# Mutating a helical minibinder against a response regulator domain

The binder covered a surface of a response regulatory domain-containing protein from an Acidobacteriota bacterium. On one side lay a helix bearing leucines, valines and arginines; on the other were strand ends, polar loops and the start of another helix. Nothing here was measured, as both the structures and the effects of mutations came from computational prediction.

Target sequence: MVRSAHSLSRKLLILCVEDNEVQLRLRKLVLERDGYFVVSACNATEALRVFRKNPVCLVLTDHTLRGATGTQLAARMKRLKPEVPIVLYSGRPPESMGPVDCYIHKSESVEHFLSMIGDLVTRSAK

Starting binder, 63 residues: MDKDELVELVRAIIRRLIRMVRKFPSAGSGSSSSRSLYREAKDFARQVLWVFKYLFERAREQR

Co-folded model of the target and the binder:
Amino acid sequence: MVRSAHSLSRKLLILCVEDNEVQLRLRKLVLERDGYFVVSACNATEALRVFRKNPVCLVLTDHTLRGATGTQLAARMKRLKPEVPIVLYSGRPPESMGPVDCYIHKSESVEHFLSMIGDLVTRSAK
Amino acid sequence: MDKDELVELVRAIIRRLIRMVRKFPSAGSGSSSSRSLYREAKDFARQVLWVFKYLFERAREQR
Repeated sequence: MVRSAHSLSRKLLILCVEDNEVQLRLRKLVLERDGYFVVSACNATEALRVFRKNPVCLVLTDHTLRGATGTQLAARMKRLKPEVPIVLYSGRPPESMGPVDCYIHKSESVEHFLSMIGDLVTRSAK
Repeated sequence: MDKDELVELVRAIIRRLIRMVRKFPSAGSGSSSSRSLYREAKDFARQVLWVFKYLFERAREQR
């Protein structure tokens, strides 16, 4: 999506959950350039803390986290704020989606990645 | 982007790639674990290339 979040008259906050610090920086760089505010967490426990305390409009989580899976994290997040879309971003498809709203393979182009994120954010911000 | 921040990002990427490659067994193991490590490194490298391609293309479009 070429349109920035600026066209919505407010900044939208995405939570990125990833234990690889370099991948987290890359993800943040792309999303911030596309007009989002980004907060990050490197594990499920921190992700839940950040999720509770902030007006997160979308969660982008890796499937493989230290001590948890992205689908396990999604289940807990949906119990807290069921309206927030949760995206699983992984190099391996999950065996089941569980409460995850969307799955994006890590081989997707950045343009496709941003388009899918934008669609979900627009749908939930109705 | 700050030049110093870009340099440090590139250095972090290179160090991560080197770390991933060093996990490949020097004893020549062809197990599924070795293939998983190779796939992980390849996927990381692809993501890096796509992010930089995206950033350069966006910079060109703004001119």

The binder's second helix made most of the initial contacts. Its F44, V51 and L55 ran along the target helix spanning V22 to R33, while its R46, Q47, W50 and Y54 met the target stretch from K106 to L114. The binder's first helix contributed L9 and R16. Each variant was built on and compared with the best design so far, called the parent. Residues below belong to the binder unless labelled as the target's.

## 1. W50N

W50N was predicted to strengthen binding. The tryptophan in the second helix had rested against target S109 and V110, whereas asparagine hydrogen-bonded to the backbone of target S107 and E108. This loop apparently suited a small polar partner better than a large ring, even though Q47 lost its backbone bond to target K106 and Y54 left target V30. The variant became the parent.

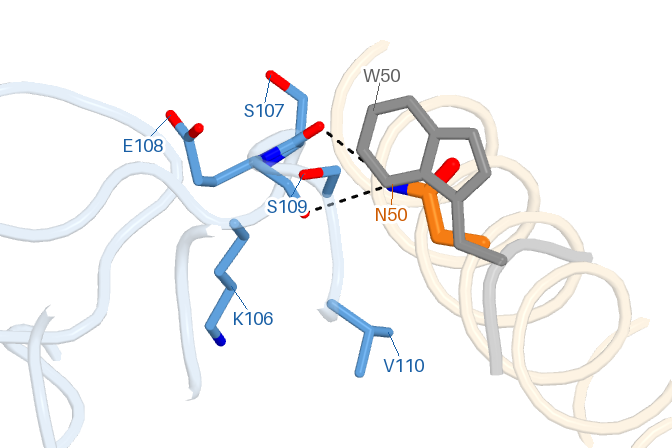
W50N, with the old side chain in gray, the new one in orange and target K106 through V110 in blue. In every panel, a dashed line is a polar contact in that particular model; the text goes by what most predictions agree on, which may be fewer bonds.

## 2. D43V+Q47L+V48A

Together, D43V+Q47L+V48A were computed to be favorable and were kept. D43 had only grazed target G91, but valine settled against target G91 and K106. Leucine at 47 gave up glutamine's hydrogen bond to target R27, retained target K106 and added target L26 and Y89. Position 48 remained marginal. Better nonpolar packing probably explained the gain, though no mutation was tested alone.

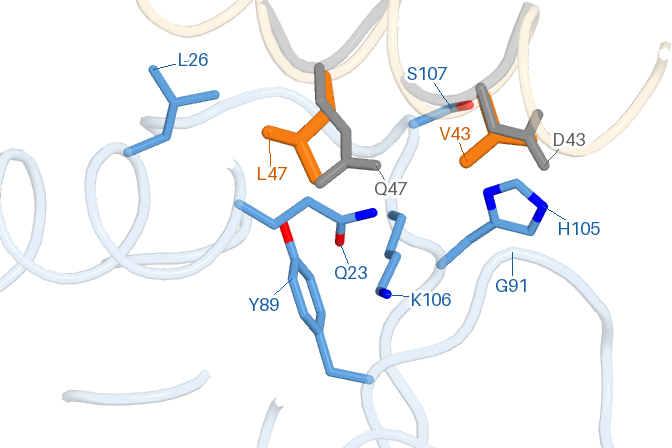
Q47L and D43V beside target L26, Y89, G91 and K106.

## 3. A12F+R16Y+L47Q

A12F+R16Y+L47Q was expected to hurt badly, so the parent stayed. Both new rings in the first helix reached target V22, and F12 also met target R25. Q47 hydrogen-bonded to target Q23 and Y89 but lost target L26, as did L9 and V51, while F44 shifted onto it. Poorer coverage of that leucine may have outweighed the added contacts.

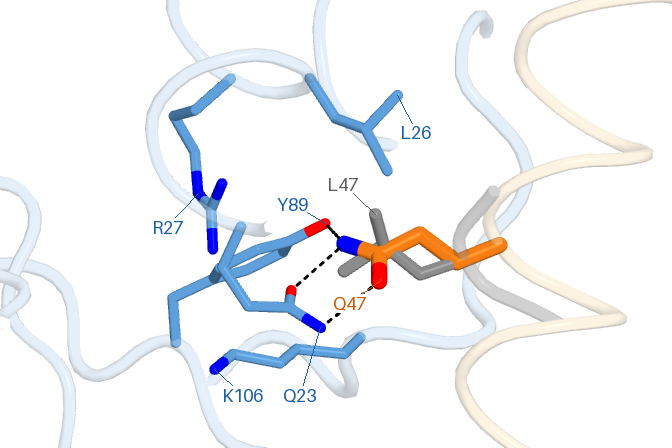
L47Q among target Q23, L26, Y89 and K106.

## 4. R16Q+V51Y+L55Q

Binding was predicted to weaken sharply with R16Q+V51Y+L55Q, which was discarded. In the parent, R16 had touched target N20, V51 target L26 and V30, and L55 target L29. The variant could not be placed reliably, leaving its contacts unknown. Crowding by tyrosine and the loss of a nonpolar leucine were both plausible causes.

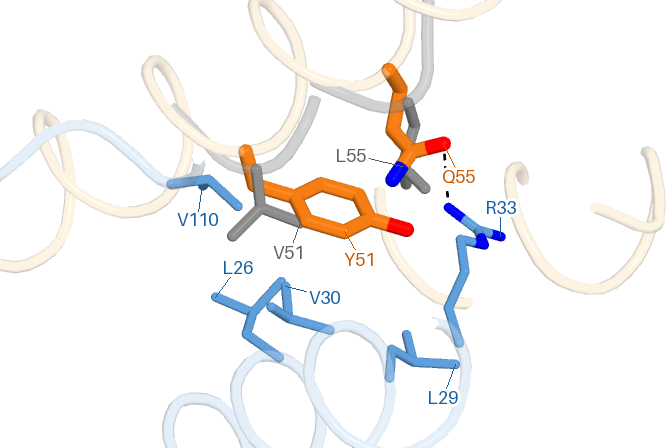
V51Y and L55Q with target L26, L29, V30 and R33.

## 5. E8D+A45L

E8D+A45L was expected to help and became the parent. In the first helix, E8 had only skimmed target R25, while the shorter aspartate formed a salt bridge with it. Position 45 made no lasting target contact in either form. The bridge was the visible gain, but an effect of leucine within the binder could not be excluded.

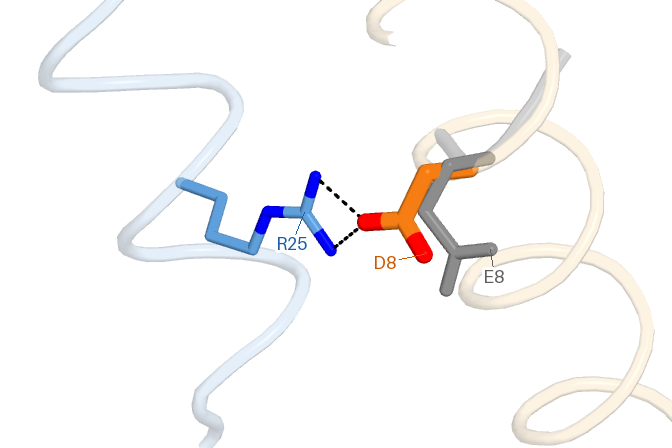
E8D next to target R25.

## 6. R19K+R46D+V51I

R19K+R46D+V51I was computed to be strongly unfavorable and was dropped. Position 19 stayed off the interface, and I51 kept valine's contacts with target L26 and V30. Aspartate at 46 lost target S107. Nearby, L47 moved from target L26 and K106 to target Q23, and N50 lost its backbone bond to target E108, suggesting that the middle of the second helix had been unseated.

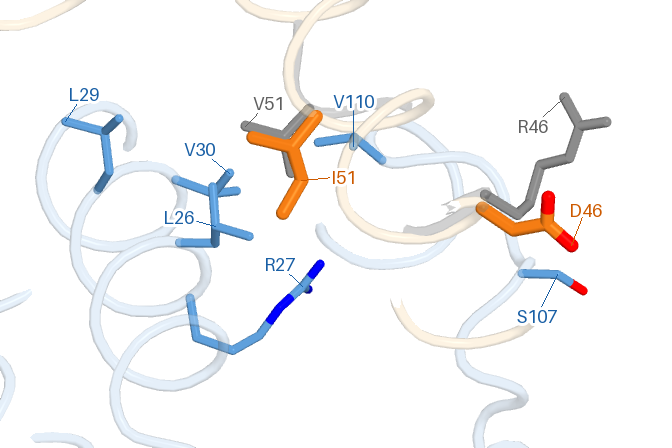
V51I and R46D with target L26, V30 and S107.

## 7. Y54E+L55F

Y54E+L55F was predicted to weaken binding greatly and was not kept. Tyrosine had lain against target V110 and L114, but glutamate reached only target V110. F55 met target L29 and R33 just as leucine had, and R58 gained contact with target R33. Placing a charge on a nonpolar patch seemed the likelier problem, although the mutations were not separated.

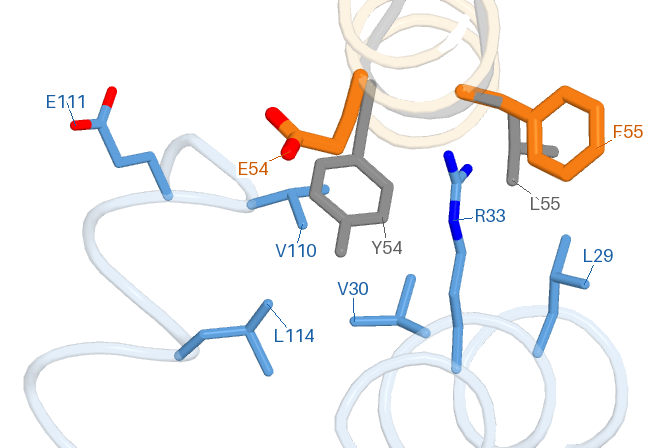
Y54E and L55F facing target L29, R33, V110 and L114.

## 8. R16T+N50L+L55I

The combination R16T+N50L+L55I was expected to hurt severely and was set aside. L50 touched target S107, but its side chain could not replace asparagine's hydrogen bonds to the loop backbone. L47 also traded target Y89 and K106 for target Q23. T16 only brushed target N20 and V22, while I55 preserved leucine's contacts. The result was consistent with a preference for asparagine at 50.

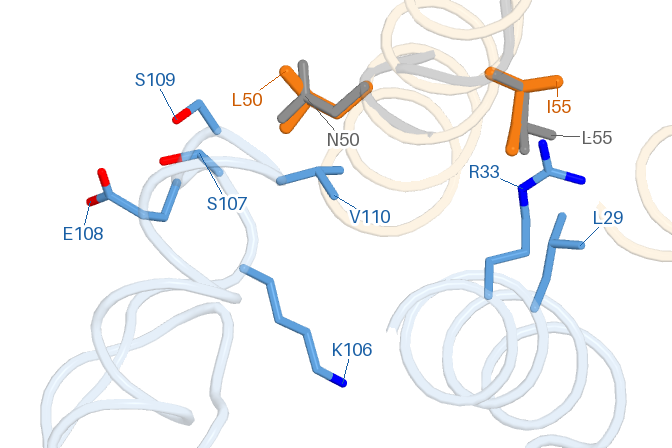
N50L and L55I with target L29, R33, S107 and E108.

## 9. S26A

S26A was computed to be essentially neutral, and the parent was retained. Neither serine nor alanine at this binder loop position made steady contact with the target, so the hydroxyl appeared to matter little.

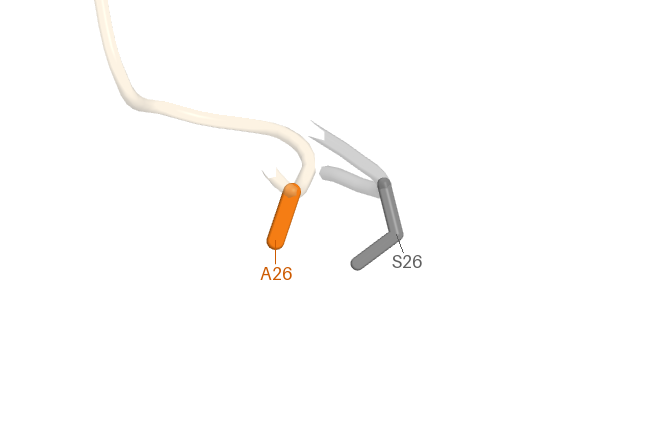
S26A, with no target residue near enough to draw.

## 10. I13E+F44W

I13E+F44W was computed to be highly unfavorable and was dropped. E13 hydrogen-bonded to target N20 and leaned on target V22, while W44 added target L26 to phenylalanine's contacts. L6 also reached target L26. However, D8 lost its bridge to target R25, L9 left target L26, and R16 left target V22. The new contacts seemed to come at the price of displacing the first helix.

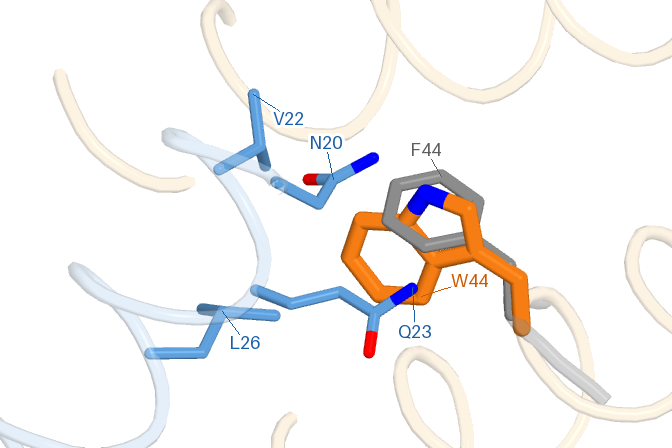
F44W beside target N20, V22, Q23 and L26.

## 11. E57R

Predicted binding was about unchanged by E57R, which was not adopted. Glutamate near the end of the second helix had sat close to the like-charged target E111, and arginine turned that pairing into a salt bridge. The better charge match brought no clear benefit, perhaps because water screens charges at the edge of an interface.

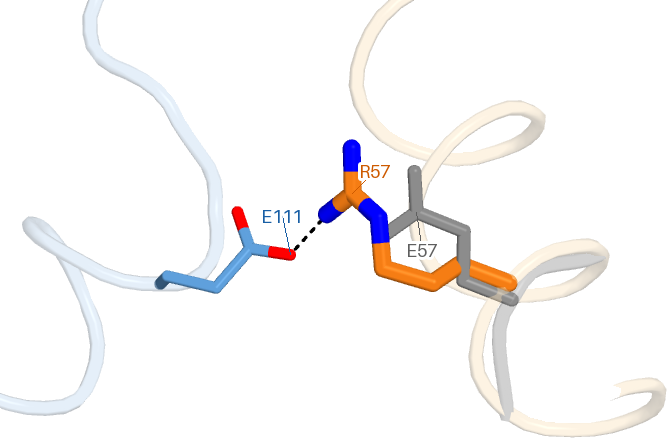
E57R opposite target E111.

## 12. R46E+L47V+E57I

R46E+L47V+E57I was predicted to weaken binding substantially, leaving the parent in place. Valine at 47 retained target K106 but fell short of target L26 and Y89. E46 scarcely reached target S107, and R16 lost target V22. I57 removed the like-charge pairing with target E111, which apparently could not offset the thinner packing at the center.

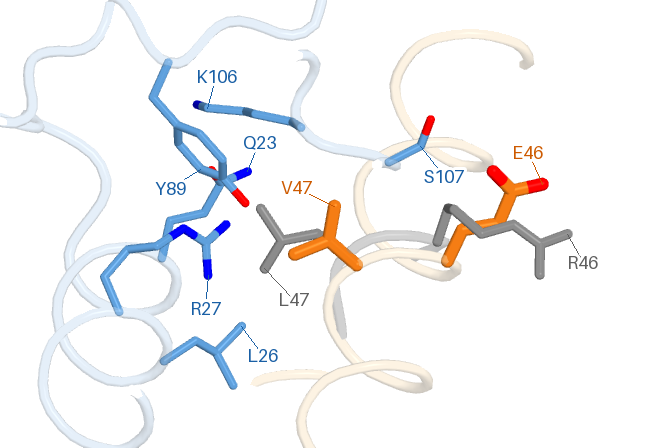
L47V and R46E with target L26, Y89, K106 and S107.

## 13. L6F+R19E+F52I

L6F+R19E+F52I was predicted to strengthen binding and was carried forward. None of these helical positions made persistent target contact before or after mutation. Elsewhere, L9 gained target L29, Y54 gained target V30, and L55 lost target L29. The contacts did not clearly explain the gain, which may have arisen within the binder.

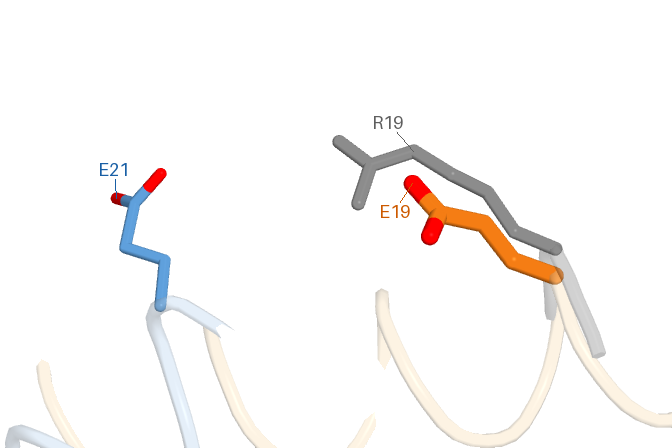
R19E with target E21.

## 14. V43S+Y54H

V43S+Y54H was expected to hurt and was not kept. Serine only grazed target G91, H105 and K106, loosening the fit that valine had provided, and L47 lost target K106 too. H54 retained target V110 and hydrogen-bonded to target E111 but gave up target V30 and L114. Both mutations reduced nonpolar contact, so either could have been responsible.

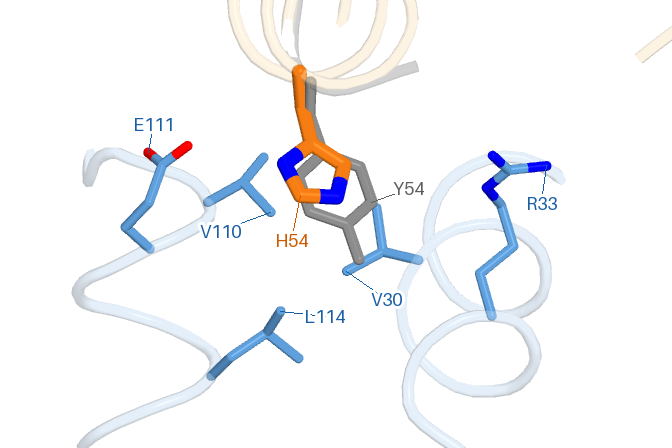
Y54H among target V30, V110, E111 and L114.

## 15. R16Q+L47F+A59T

R16Q+L47F+A59T was computed to be unfavorable, and the parent stood. Phenylalanine at 47 kept target L26 and Y89 but exchanged target K106 for target Q23. Q16 settled against target V22, I13 gained target L26, and T59 stayed clear of the target. The ring may have fitted less well than leucine despite being similarly nonpolar.

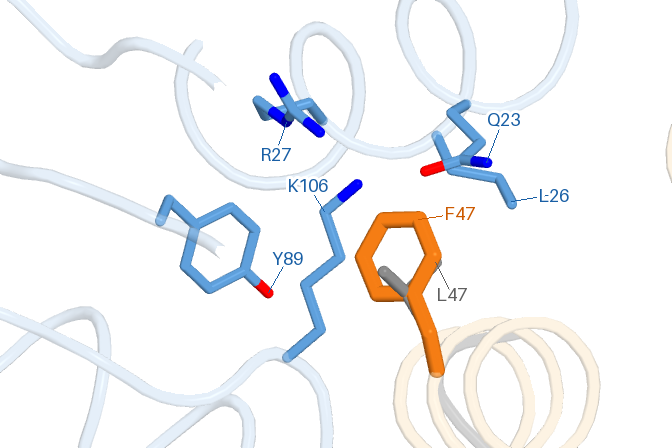
L47F surrounded by target Q23, L26, Y89 and K106.

## 16. E40D+E57R

E40D+E57R was expected to make little difference and was not adopted. Neither glutamate had steady target contact in this parent. D40 formed a salt bridge with target R92, R57 formed one with target E111, and S36 gained a hydrogen bond to target R92. As with E57R alone, peripheral charge pairing appeared to add little.

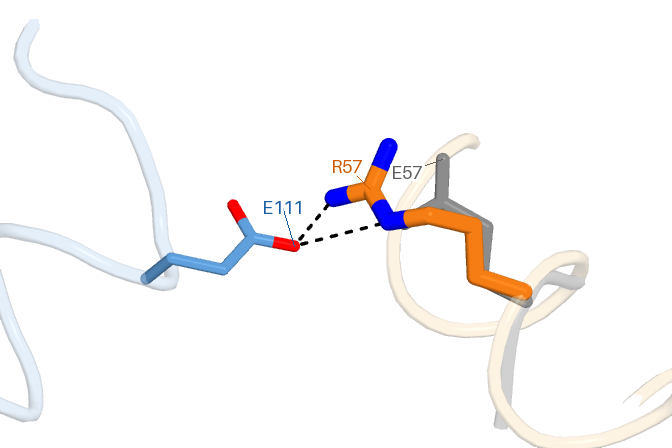
E57R alongside target E111.

## 17. L9M+R46Q+Y54K

With L9M+R46Q+Y54K, binding was predicted to weaken drastically, and the variant was discarded. No dependable arrangement of the complex emerged. In the parent, L9 had covered target R25, L26 and L29, R46 had met target S107, and Y54 had covered target V30, V110 and L114. A charged lysine on that last patch was one possible cause.

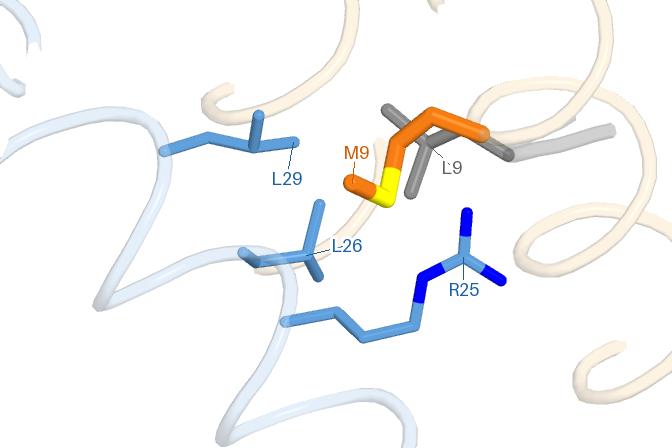
L9M with target R25, L26 and L29, the variant overlaid on the parent's pose.

## 18. D8P+L9K+A12L

D8P+L9K+A12L was expected to hurt greatly and was also discarded. Its position on the target was too uncertain to assign contacts. Proline removed the carboxylate that had paired with target R25 and may have distorted the first helix. Lysine brought charge where L9 had met target L26 and L29, and L12 added bulk near target V22 and R25. Any of these could have contributed.

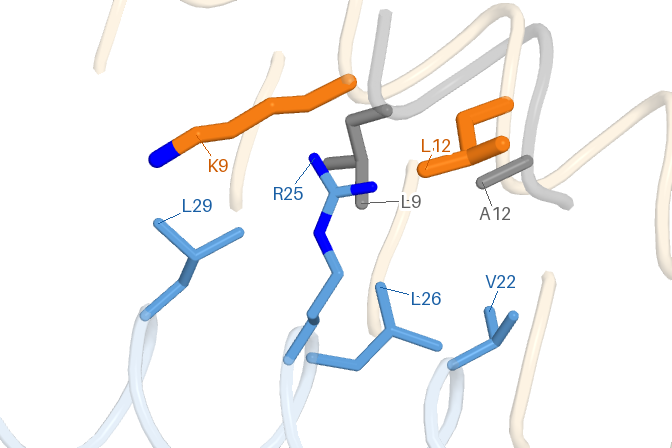
L9K and A12L with target V22, R25, L26 and L29, the variant overlaid on the parent's pose.

## The final design and the target's preferences

Variant 13 was the best overall and was predicted to bind far more strongly than the start, with a confidently modelled interface. It carried L6F+E8D+R19E+D43V+A45L+Q47L+V48A+W50N+F52I.

Final sequence: MDKDEFVDLVRAIIRRLIEMVRKFPSAGSGSSSSRSLYREAKVFLRLALNVIKYLFERAREQR

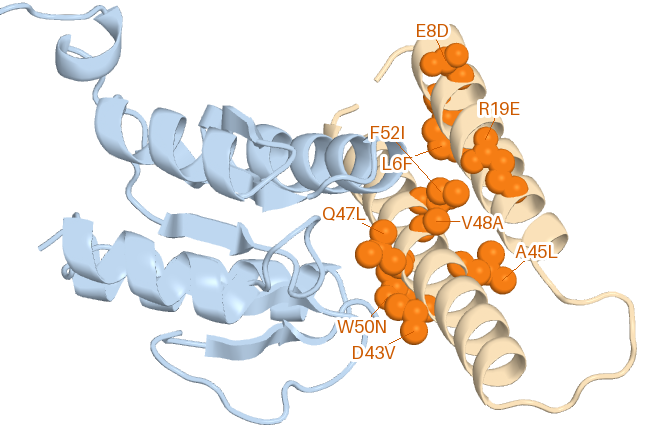
The final complex, with the target in pale blue, the binder in pale orange and side chains differing from the start as orange spheres.

The predictions favored a closely fitted, mostly nonpolar face on the second helix. Leucine at 47 spanned target L26, Y89 and K106, and designs with glutamine, valine or phenylalanine there did worse. Around it, V43 covered target G91 and K106, F44 target V22 and Q23, V51 target L26 and V30, and Y54 target V30, V110 and L114. R46 lay against target S107. On the first helix, the favored arrangement paired D8 with target R25 and set L9 against the neighboring target leucines. These preferences were inferred from combined mutations. The only isolated gain came at 50, where asparagine offered a small polar side chain to the backbone of target S107 and E108.

The predictions disfavored variants with charged residues or histidine at 54, larger side chains at 44 or 51, serine at 43, leucine at 50, or replacements for L9 or R46. Extra salt bridges to target R92 and E111 brought no clear gain. Overall, the models favored covering the target's nonpolar patches with side chains of matching size while hydrogen-bonding to the backbone of the adjacent loop.